# Contacts between a nanobody and elongation factor 1-beta

## The two chains and the site

The target was elongation factor 1-beta from Halobacteria, a protein that helps its partner elongation factor exchange GDP for GTP; the chain studied may be a single domain of it. The binder was a nanobody. Everything below, structures and outcomes alike, was computed, and no assay was performed. Residues are numbered sequentially along each chain, not by an antibody scheme.

Target sequence: MAITDTDTEQTTTTVTAVLAVRIPDSAGDDLATDAECRLGRIEGVRAVTIDGLRDLEPRFTATLVTVAVTIESGAAVEDLREGLSDAVCVDTVDRLVANG

Starting nanobody sequence: QVQLQESGGGLVQAGGSLRLSCAASGNTSSIQVTGWYRQAPGKERELVASIKSDGSTKYADSVKGRFTISRDNAKNTVYLQMNSLKPEDTAVYYCAAFAMDRLPGGYRPVSLSIYWGQGTQVTVSS

The predicted pose of the binder on its target:
Amino acid sequence: MAITDTDTEQTTTTVTAVLAVRIPDSAGDDLATDAECRLGRIEGVRAVTIDGLRDLEPRFTATLVTVAVTIESGAAVEDLREGLSDAVCVDTVDRLVANG
Amino acid sequence: QVQLQESGGGLVQAGGSLRLSCAASGNTSSIQVTGWYRQAPGKERELVASIKSDGSTKYADSVKGRFTISRDNAKNTVYLQMNSLKPEDTAVYYCAAFAMDRLPGGYRPVSLSIYWGQGTQVTVSS
Repeated sequence: MAITDTDTEQTTTTVTAVLAVRIPDSAGDDLATDAECRLGRIEGVRAVTIDGLRDLEPRFTATLVTVAVTIESGAAVEDLREGLSDAVCVDTVDRLVANG
Repeated sequence: QVQLQESGGGLVQAGGSLRLSCAASGNTSSIQVTGWYRQAPGKERELVASIKSDGSTKYADSVKGRFTISRDNAKNTVYLQMNSLKPEDTAVYYCAAFAMDRLPGGYRPVSLSIYWGQGTQVTVSS
């Protein structure tokens, strides 16, 4: 196989997860859009889709939103789990499963 | 597309009671959580109490045992019963509704919105 130029089209791994995301109360009108934006900034995340709401818990100056998500990632599942777990906006990572 | 109207605020002496009401109209079936918040001058707005659609409740430590949140589904109204009021409870109290809608054109996209009332003043004199 010849590689001509940096054609490095990354194979995307699709994972599903249940995430608790911390959204400041000062965020805009749509918490789901805000959550997608915050999650999209995490290393290894190419795209995030909110599939549904699992829980919503108001806190002091923020709201904890627990969402089912589909994530498209160029990273290995273990690296993605670590990135999600280390993110300031993510309180918990549950049921992280690669679907191929 | 939810409107909230607070009522029941006012001036009360320490040790007294007030009952706040938050009447919801519009797409009320989309509401998942209703909460009461308060903001005193120069301070951050804080959660006082919340009630989920399944009836479960949560309270700030500073009001536990004194305040009770409840809901009347027939009237689409959430109440905050405030007993044993203290001067430090003085604040503007806001009702907020957290609503989930599924967007047109698909079963996957969701919208998760917060709707706020205009606020009602509670003043507790010593």

The site on the target combined greasy and charged surface. Leu31 and Ala32 lay in a helix, with Thr33 and Glu36 further along it; Ile50, Leu53, Leu56 and Pro58 came from strands. Around them sat acidic residues: Asp25 and Asp30 in loops, Asp51, Asp55 and Glu57 in strands.

In the starting design, CDR3 supplied much of the contact. Its Phe98 lay against the target's Leu56, Pro58 and Thr63, Met100 against Leu53, and Leu112 against Leu31, Leu53, Leu56 and Val65. CDR1 and CDR2 reached the strand residues from Asp55 to Pro58, and framework residues Glu44, Glu46 and Leu47 touched the stretch from Pro58 to Thr61. This design was the first incumbent, the reference against which each variant was judged until another took its place.

## CDR3 and its neighbours in CDR1 and CDR2

The first variant combined V33S in CDR1 with V110L and I114L in CDR3. Val33 had rested on the target's Leu56 and Pro58, Val110 on Ile50, and Ile114 on Leu31. Binding was evaluated computationally for the three replacements together, which were predicted to hurt it. The incumbent stayed. The model gave no trustworthy placement for the new side chains, so their contacts are unknown; the small, polar serine may have suited the greasy Leu56 and Pro58 poorly.

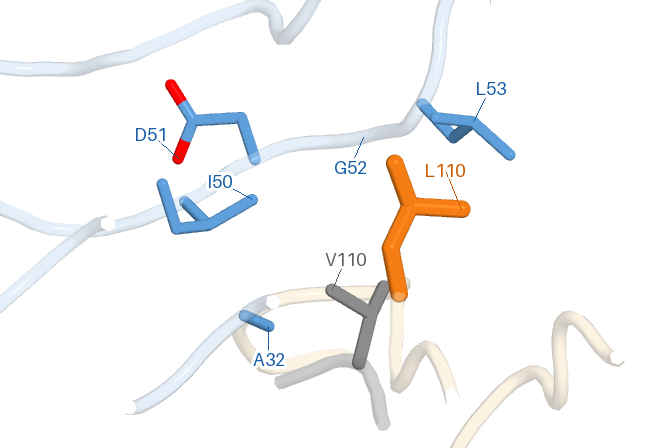
Close-up of V110L laid onto the earlier design's pose, with the old side chain gray, the new one orange, and the target's Ala32, Ile50, Asp51, Gly52 and Leu53 blue. Each close-up shows one of several predicted models, with close polar atoms joined by dashes; only those that persist from model to model count as bonds in the text.

The next variant carried K52A in CDR2 and S113R in CDR3. Lys52 had formed a salt bridge with the target's Asp55, while Ser113 had no steady contact. For binding to the target, the pair was predicted to be harmful, and the incumbent was kept. The new contacts could not be read reliably. Alanine has no charge with which to answer Asp55, a plausible part of the loss, though the effect of Arg113 cannot be separated from it.

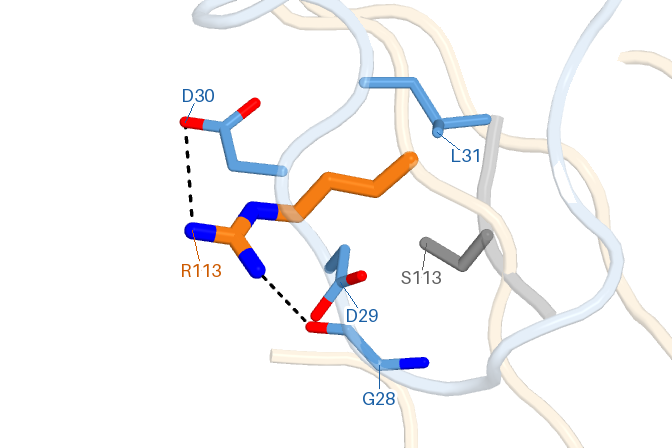
Close-up of S113R with the target's Gly28, Asp29, Asp30 and Leu31.

Three adjacent CDR3 positions were then altered: L112P, S113L and I114L. Besides its greasy contacts, Leu112 had used its backbone to hydrogen-bond with Asp30 and with the backbone of Leu31. Ser113 had no steady partner, and Ile114 lay on Leu31. Carrying these replacements, the modelled complex appeared less stable than the incumbent, which therefore remained. No dependable pose emerged. Proline lacks the backbone N–H of other residues, which may have disturbed the hydrogen bonding at position 112.

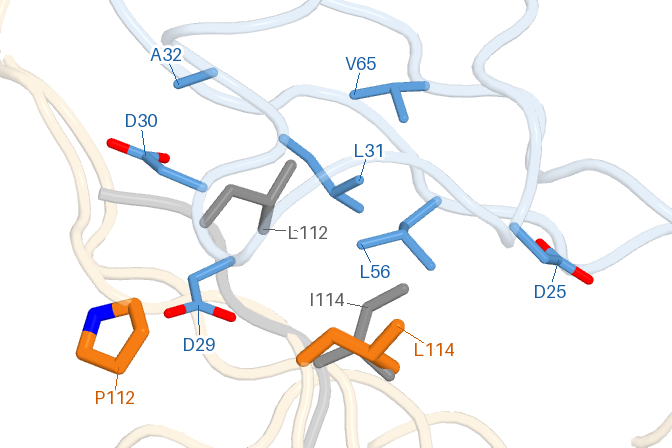
Close-up of L112P and I114L laid onto the earlier design's pose, with the target's Asp25, Asp29, Asp30, Leu31, Ala32, Leu56 and Val65.

Another variant paired S113N with I114E, again replacing the uncommitted Ser113 and the Ile114 that covered Leu31. It would seem from the prediction that the pair left affinity for the target lower, and neither replacement was carried forward. Their contacts remained uncertain. A charged glutamate is a poor substitute for isoleucine beside a leucine, and the target's nearby acids may have added repulsion.

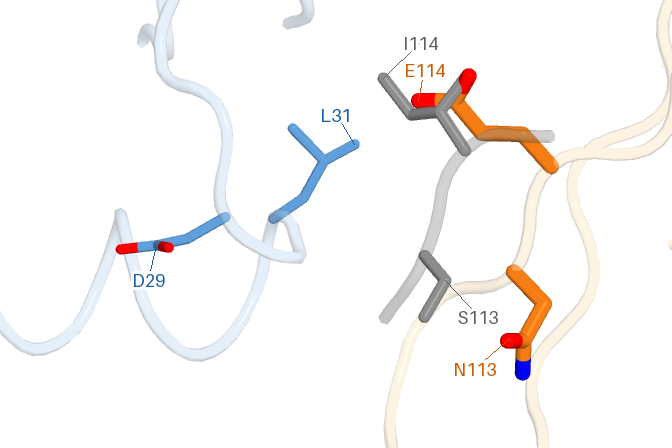
Close-up of S113N and I114E with the target's Asp29 and Leu31.

## CDR3 between the helix and the strands

The following variant joined V110F, S111T and I114L. In the incumbent, Val110 touched Ile50, Ser111 only grazed Asp30, and Ile114 lay on Leu31. As far as binding the target goes, the trio was predicted to be strongly beneficial. All three replacements were carried forward in a new incumbent. Phe110 now covered the target's Ala32, Ile50, Gly52 and Leu53, Thr111 settled on Asp30, and Leu114 made only fleeting contacts. The binder's Arg108 also gained contact with Ala32 and Ile50. The larger aromatic ring at 110 probably covered more greasy surface, but the gain belongs to the set.

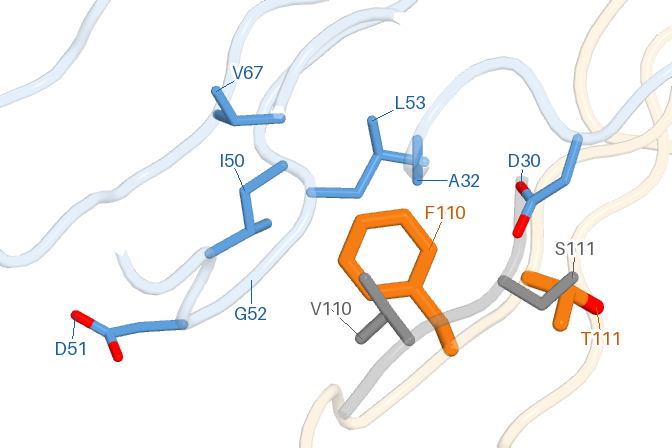
Close-up of V110F and S111T with the target's Asp30, Ala32, Ile50, Asp51, Gly52, Leu53 and Val67.

F98V, Y107V and R108E were next combined in CDR3. Phe98 now touched Leu31 as well as Leu56, Pro58 and Thr63; Tyr107 brushed Glu36, Val48 and Thr49; and Arg108 held a salt bridge with Asp30, hydrogen-bonded to Thr33 and lay along Ala32, Thr33 and Ile50. If these replacements were made, the binder was predicted to bind the target much worse. The incumbent stood. Val98 kept Leu31 and Leu56 but lost Pro58 and Thr63, while Val107 and Glu108 had no steady contacts. Leu112 exchanged Val65 for Ala32. Reversing the charge at 108 probably replaced attraction to Asp30 with repulsion.

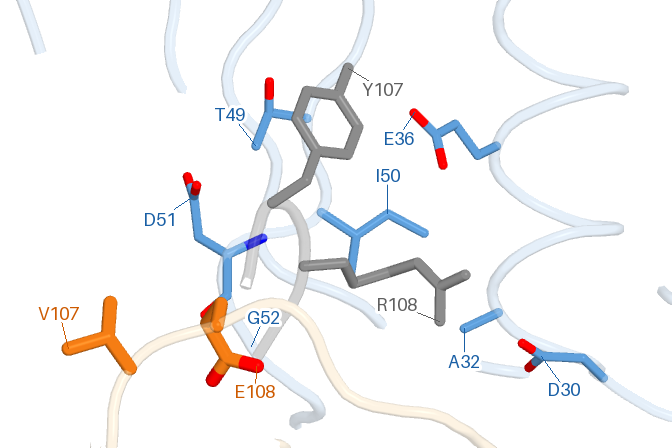
Close-up of Y107V and R108E with the target's Asp30, Ala32, Glu36, Thr49, Ile50, Asp51 and Gly52.

A further variant brought T111D together with L112Q. Thr111 had rested on Asp30, and Leu112 combined its backbone hydrogen bonds to Asp30 and Leu31 with greasy contact to Leu31, Leu53, Leu56 and Val65. Binding was evaluated by the model for the pair, which was predicted to hurt it severely. The incumbent was retained. The altered contacts could not be assigned with confidence, but placing an aspartate near Asp30 and a polar glutamine among greasy residues would be expected to cost on both counts.

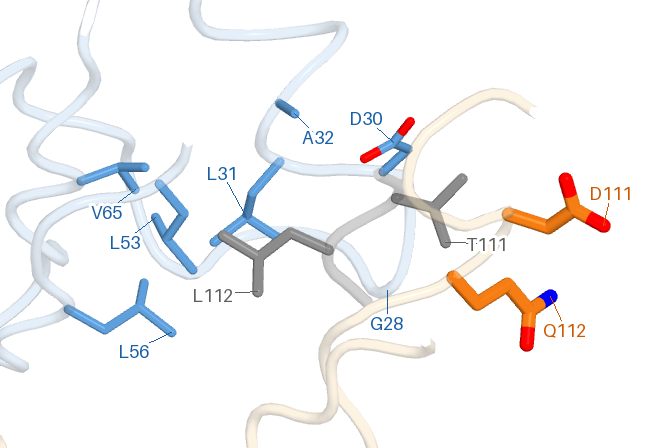
Close-up of T111D and L112Q laid onto the earlier design's pose, with the target's Gly28, Asp30, Leu31, Ala32, Leu53, Leu56 and Val65.

## CDR2, CDR1 and the acidic loop

K58D in CDR2 was tested with S113K in CDR3. Lys58 had formed a salt bridge with the target's Glu57, although it also lay near the like-charged Arg59; Ser113 merely skimmed Asp29 and Leu31. For binding to the target, the two replacements were predicted to be beneficial, and both passed into the new incumbent. Asp58 had no steady contact, and Thr111 lost its hold on Asp30. Lys113, however, lay against Asp29, where opposite charges may have helped. The contacts do not explain why giving up the salt bridge at 58 was tolerated.

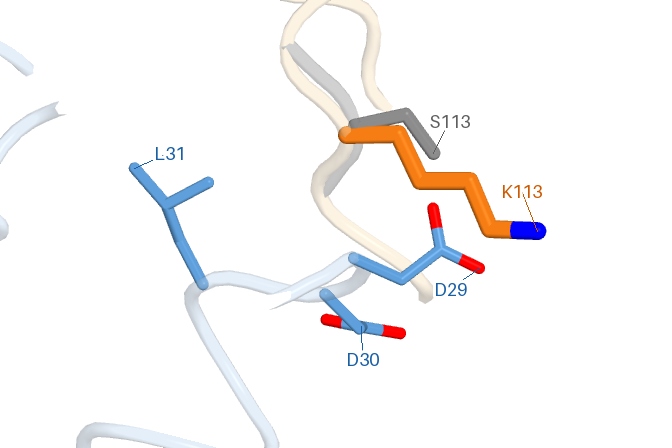
Close-up of S113K with the target's Asp29, Asp30 and Leu31.

Two CDR1 replacements followed, Q32I and V33I. Gln32 had only brushed the target's Leu56, whereas Val33 lay on Leu56 and Pro58. Carrying both, the modelled complex appeared more stable than the incumbent, and the two isoleucines were carried forward. Ile32 now rested firmly on Leu56, while Ile33 kept both earlier contacts. Lys113 gained Asp30, though the Lys52–Asp55 salt bridge and Leu112's contact with Val65 disappeared. Added greasy surface beside Leu56 is a likely contributor, without showing which isoleucine mattered more.

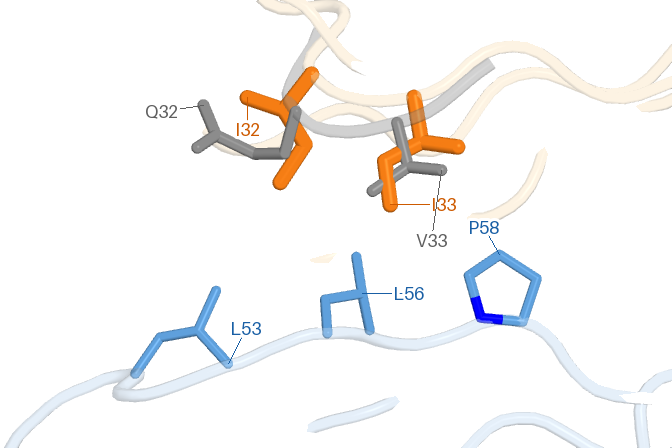
Close-up of Q32I and V33I with the target's Leu53, Leu56 and Pro58.

## Phe98, Phe110 and the surrounding CDR3

F98I and P109S were then introduced together. Phe98 lay across Leu31, Leu56, Pro58 and Thr63, and Pro109 on Asp51. It would seem from the computed ranking that the pair left affinity for the target lower, so the incumbent was unchanged. Ile98 no longer reached Pro58 or Thr63, and Ser109 barely met Asp51. New contacts arose elsewhere, including a salt bridge between Lys52 and Asp55 and a backbone hydrogen bond between Leu114 and Asp29. These did not offset the predicted loss, perhaps because isoleucine lacks the broad aromatic face of phenylalanine.

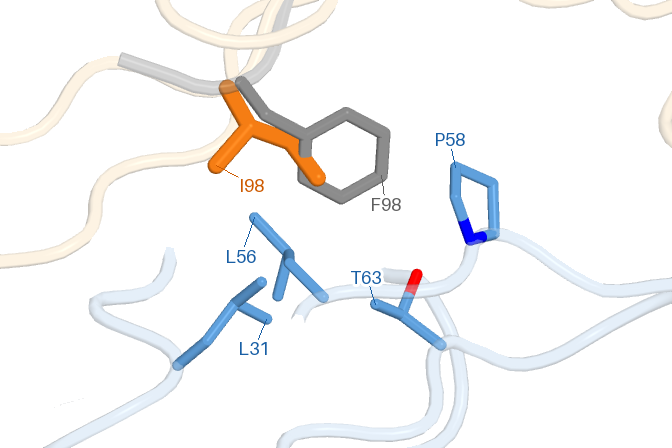
Close-up of F98I with the target's Leu31, Leu56, Pro58 and Thr63.

The next variant joined F98W with F110L. The former residue covered Leu31, Leu56, Pro58 and Thr63, and the latter Ala32, Ile50, Gly52 and Leu53. As far as binding the target goes, the combination was predicted to be highly detrimental, and it was set aside. Trp98 kept Leu56 and Pro58 and hydrogen-bonded to Thr63, but lost Leu31; Leu110 only grazed Asp30. Arg108 also left Thr33, while Tyr37 gained contact and a hydrogen bond with Asp25. The loss of greasy contact around position 110 was probably costly.

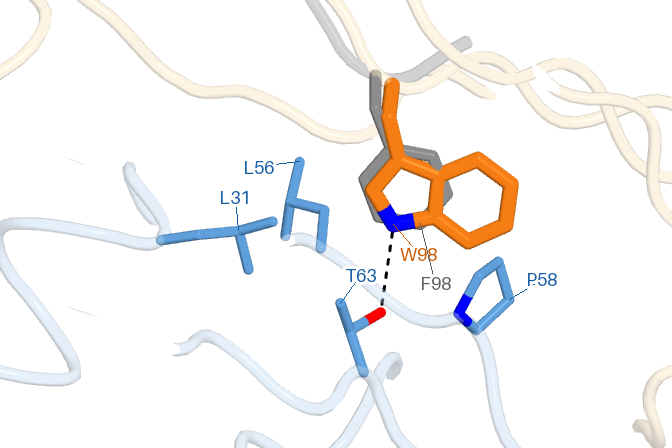
Close-up of F98W with the target's Leu31, Leu56, Pro58 and Thr63.

L112M and L114G were also tried as a pair. Leu112 still had its backbone hydrogen bonds to Asp30 and Leu31 and its contacts with Leu31, Leu53 and Leu56; Leu114 lay on Asp25. If both replacements were made, the binder was predicted to bind the target far worse. The incumbent was kept. No reliable contacts were available for either new residue. Glycine has no side chain to replace leucine's, but this does not reveal how much of the loss came from methionine.

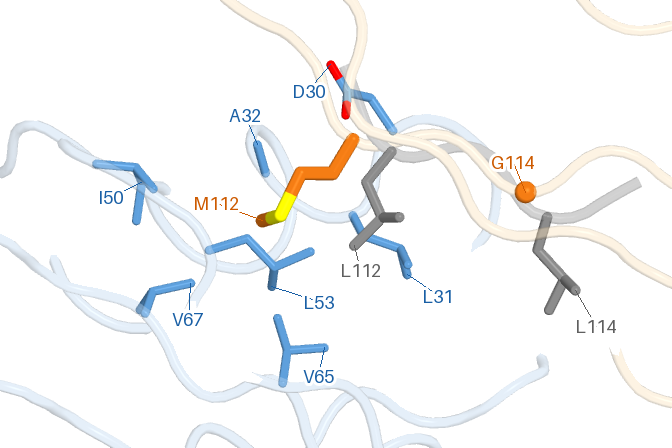
Close-up of L112M and L114G with the target's Asp30, Leu31, Ala32, Ile50, Leu53, Val65 and Val67.

R108F and F110Y came next. Arg108 had salt bridges with Asp30 and Glu36, a hydrogen bond to Thr33 and contact with Ala32 and Thr33, while Phe110 covered Ala32, Ile50, Gly52 and Leu53. Binding was evaluated in the model for this pair, which was predicted to hurt it greatly. Neither replacement was retained. Phe108 moved onto Ile50, Asp51 and Gly52, and Tyr110 only skimmed Asp30 and Ala32. Lys52 regained Asp55, but Lys113 lost Asp30. An uncharged phenylalanine could not replace arginine's salt bridges, a likely part of the penalty.

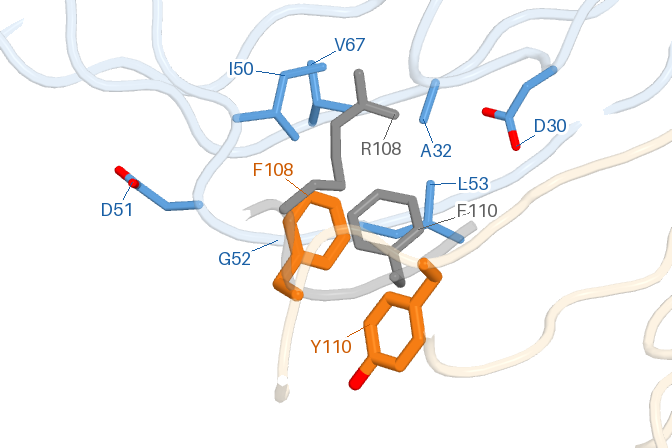
Close-up of R108F and F110Y with the target's Asp30, Ala32, Ile50, Asp51, Gly52, Leu53 and Val67.

Another variant linked CDR1 to CDR3 through I32L and F98L. Ile32 lay on Leu56, a residue also covered by Phe98 along with Leu31, Pro58 and Thr63. For binding to the target, the pair was predicted to be very harmful, leaving the incumbent in place. Leu32 retained Leu56, but Leu98 kept only that residue, and Lys113 shifted from Asp30 to Asp29. Losing the aromatic ring at 98 probably reduced greasy coverage.

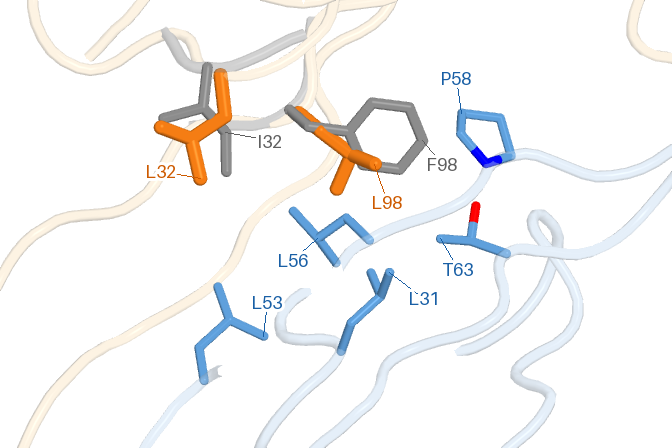
Close-up of I32L and F98L with the target's Leu31, Leu53, Leu56, Pro58 and Thr63.

Both phenylalanines were then replaced, through F98A and F110S. One had bridged Leu31, Leu56, Pro58 and Thr63; the other had covered Ala32, Ile50, Gly52 and Leu53. Carrying the pair, the complex appeared in the prediction much less stable than the incumbent, which was retained. The resulting contacts were too uncertain to interpret. The loss of two large greasy side chains offers a simple likely reason.

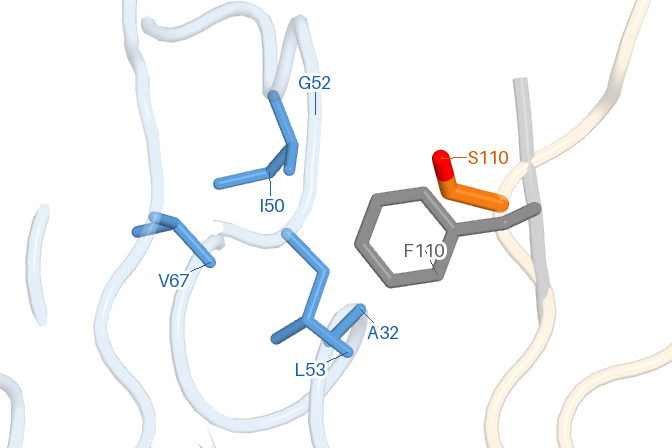
Close-up of F110S laid onto the earlier design's pose, with the target's Ala32, Ile50, Gly52, Leu53 and Val67.

I32F was tested with F98L, once more altering the residues that met at Leu56; Phe98 also touched Leu31, Pro58 and Thr63. It would seem from the model that this pair left affinity for the target much lower, and neither replacement advanced. Phe32 still lay on Leu56, while Leu98 kept Leu31 and Leu56 but not Pro58 or Thr63. The binder's pose also shifted, and Lys113 lost Asp30. The aromatic ring added at 32 apparently did not compensate for the one removed at 98.

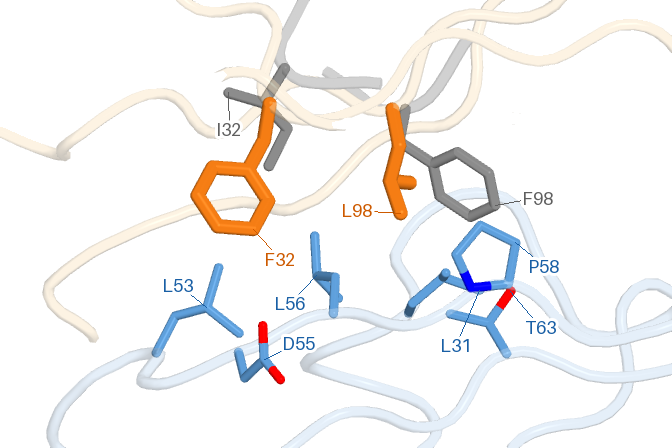
Close-up of I32F and F98L with the target's Leu31, Leu53, Asp55, Leu56, Pro58 and Thr63.

## Positions 58, 110, 112 and 113

D58S, F110Y and K113F formed the next variant. Asp58 lay near the like-charged Glu57, Phe110 covered Ala32, Ile50, Gly52 and Leu53, and Lys113 rested on Asp30. As far as binding the target goes, the trio was predicted to be severely detrimental, so the incumbent survived. Ser58 had no steady contact; Tyr110 kept Gly52 and Leu53 but not Ala32 or Ile50; Phe113 touched Asp29 and Asp30. Phenylalanine at 113 lacked lysine's positive charge beside those acids, one possible contributor among the three.

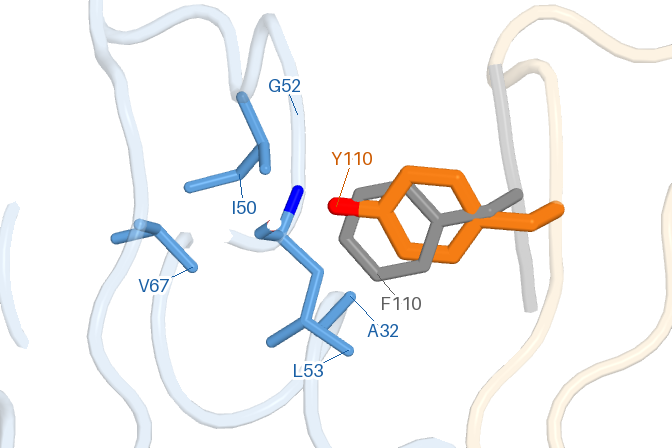
Close-up of F110Y with the target's Ala32, Ile50, Gly52, Leu53 and Val67.

F110R was then combined with K113S, replacing the phenylalanine over Ala32, Ile50, Gly52 and Leu53 and the lysine on Asp30. If the two replacements were made, the binder was predicted to bind the target much worse. The incumbent did not change. The new side chains had no dependable placement. A charged arginine would be expected to fit poorly against the greasy patch that Phe110 had covered.

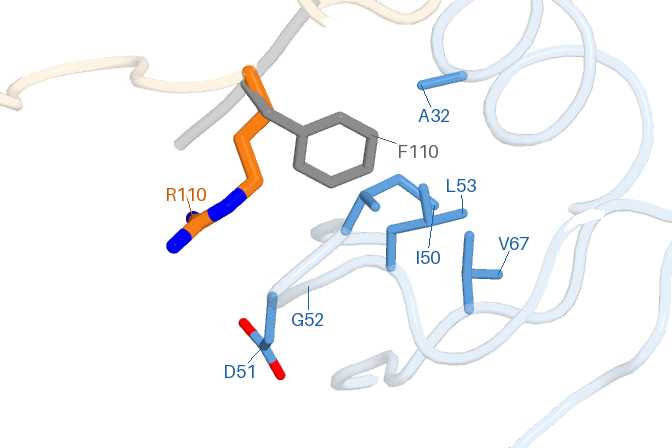
Close-up of F110R laid onto the earlier design's pose, with the target's Ala32, Ile50, Asp51, Gly52, Leu53 and Val67.

The last variant brought together I32F and L112N. Ile32 rested on Leu56; Leu112 touched Leu31, Leu53 and Leu56 and made backbone hydrogen bonds to Asp30 and Leu31. Binding was evaluated computationally for the pair, which was predicted to hurt it badly, and the incumbent remained. Its altered contacts could not be resolved. Polar asparagine was probably a poor match for the leucines around position 112.

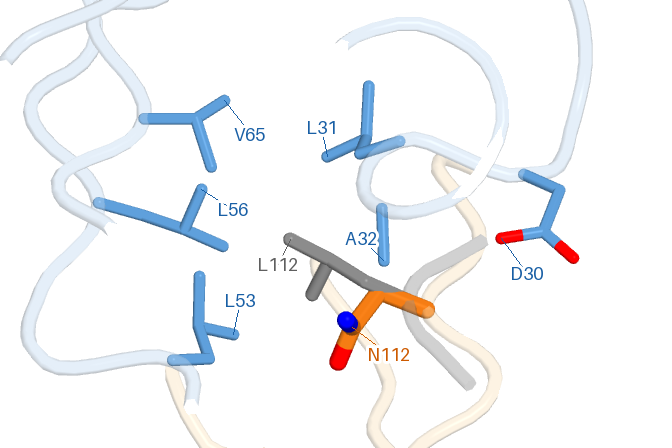
Close-up of L112N with the target's Asp30, Leu31, Ala32, Leu53, Leu56 and Val65.

The overall best was therefore the incumbent created by the CDR1 pair Q32I and V33I, which also carried K58D, V110F, S111T, S113K and I114L. It was predicted to bind far better than the starting design.

Final nanobody sequence: QVQLQESGGGLVQAGGSLRLSCAASGNTSSIIITGWYRQAPGKERELVASIKSDGSTDYADSVKGRFTISRDNAKNTVYLQMNSLKPEDTAVYYCAAFAMDRLPGGYRPFTLKLYWGQGTQVTVSS

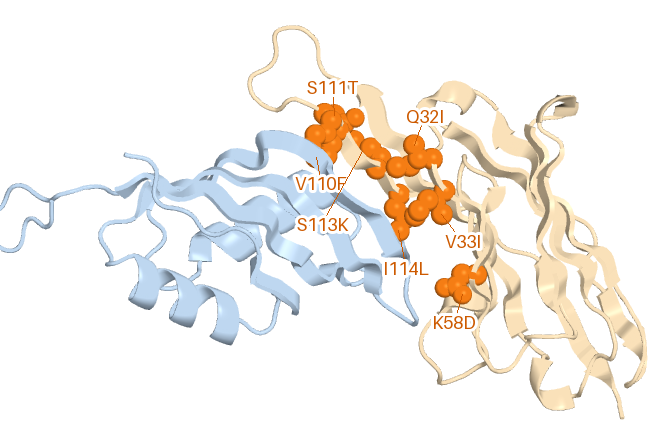
The whole final complex, with the target pale blue, the binder pale orange, and the side chains that differ from the start shown as orange spheres.

## What this target wants from a binder

The predictions favored large greasy side chains at the centre of the interface. At binder position 98, phenylalanine covered Leu31, Leu56, Pro58 and Thr63; valine, isoleucine, leucine, tryptophan and alanine all appeared in losing variants. At 110, phenylalanine suited Ala32, Ile50, Gly52 and Leu53, whereas leucine, tyrosine, serine and arginine fared poorly. Leucine at 112 joined greasy contact to backbone hydrogen bonding, and proline, glutamine, methionine and asparagine all accompanied losses. Because each of these replacements had company, the patterns are suggestive rather than isolated effects.

Isoleucines at 32 and 33 were favored as a pair beside Leu56 and Pro58. Near the acidic residues, the predictions favored arginine at 108, facing Asp30 and Glu36, and lysine at 113, near Asp29 and Asp30. Positive charge alone was no guarantee, since arginine at 113 lost alongside K52A. Lysine at 52 also seems worth keeping: in the final model it formed a salt bridge with Glu57.

Other preferences were less clear. Leucine at 114 occurred in both losing and winning sets, while aspartate at 58 belonged to a winning pair despite lying near Glu57. Threonine at 111 and proline at 109 were retained, but neither was tested alone. Overall, the predictions advise against trimming or adding polarity to the greasy centre, and against placing acids opposite Asp30 and Glu36.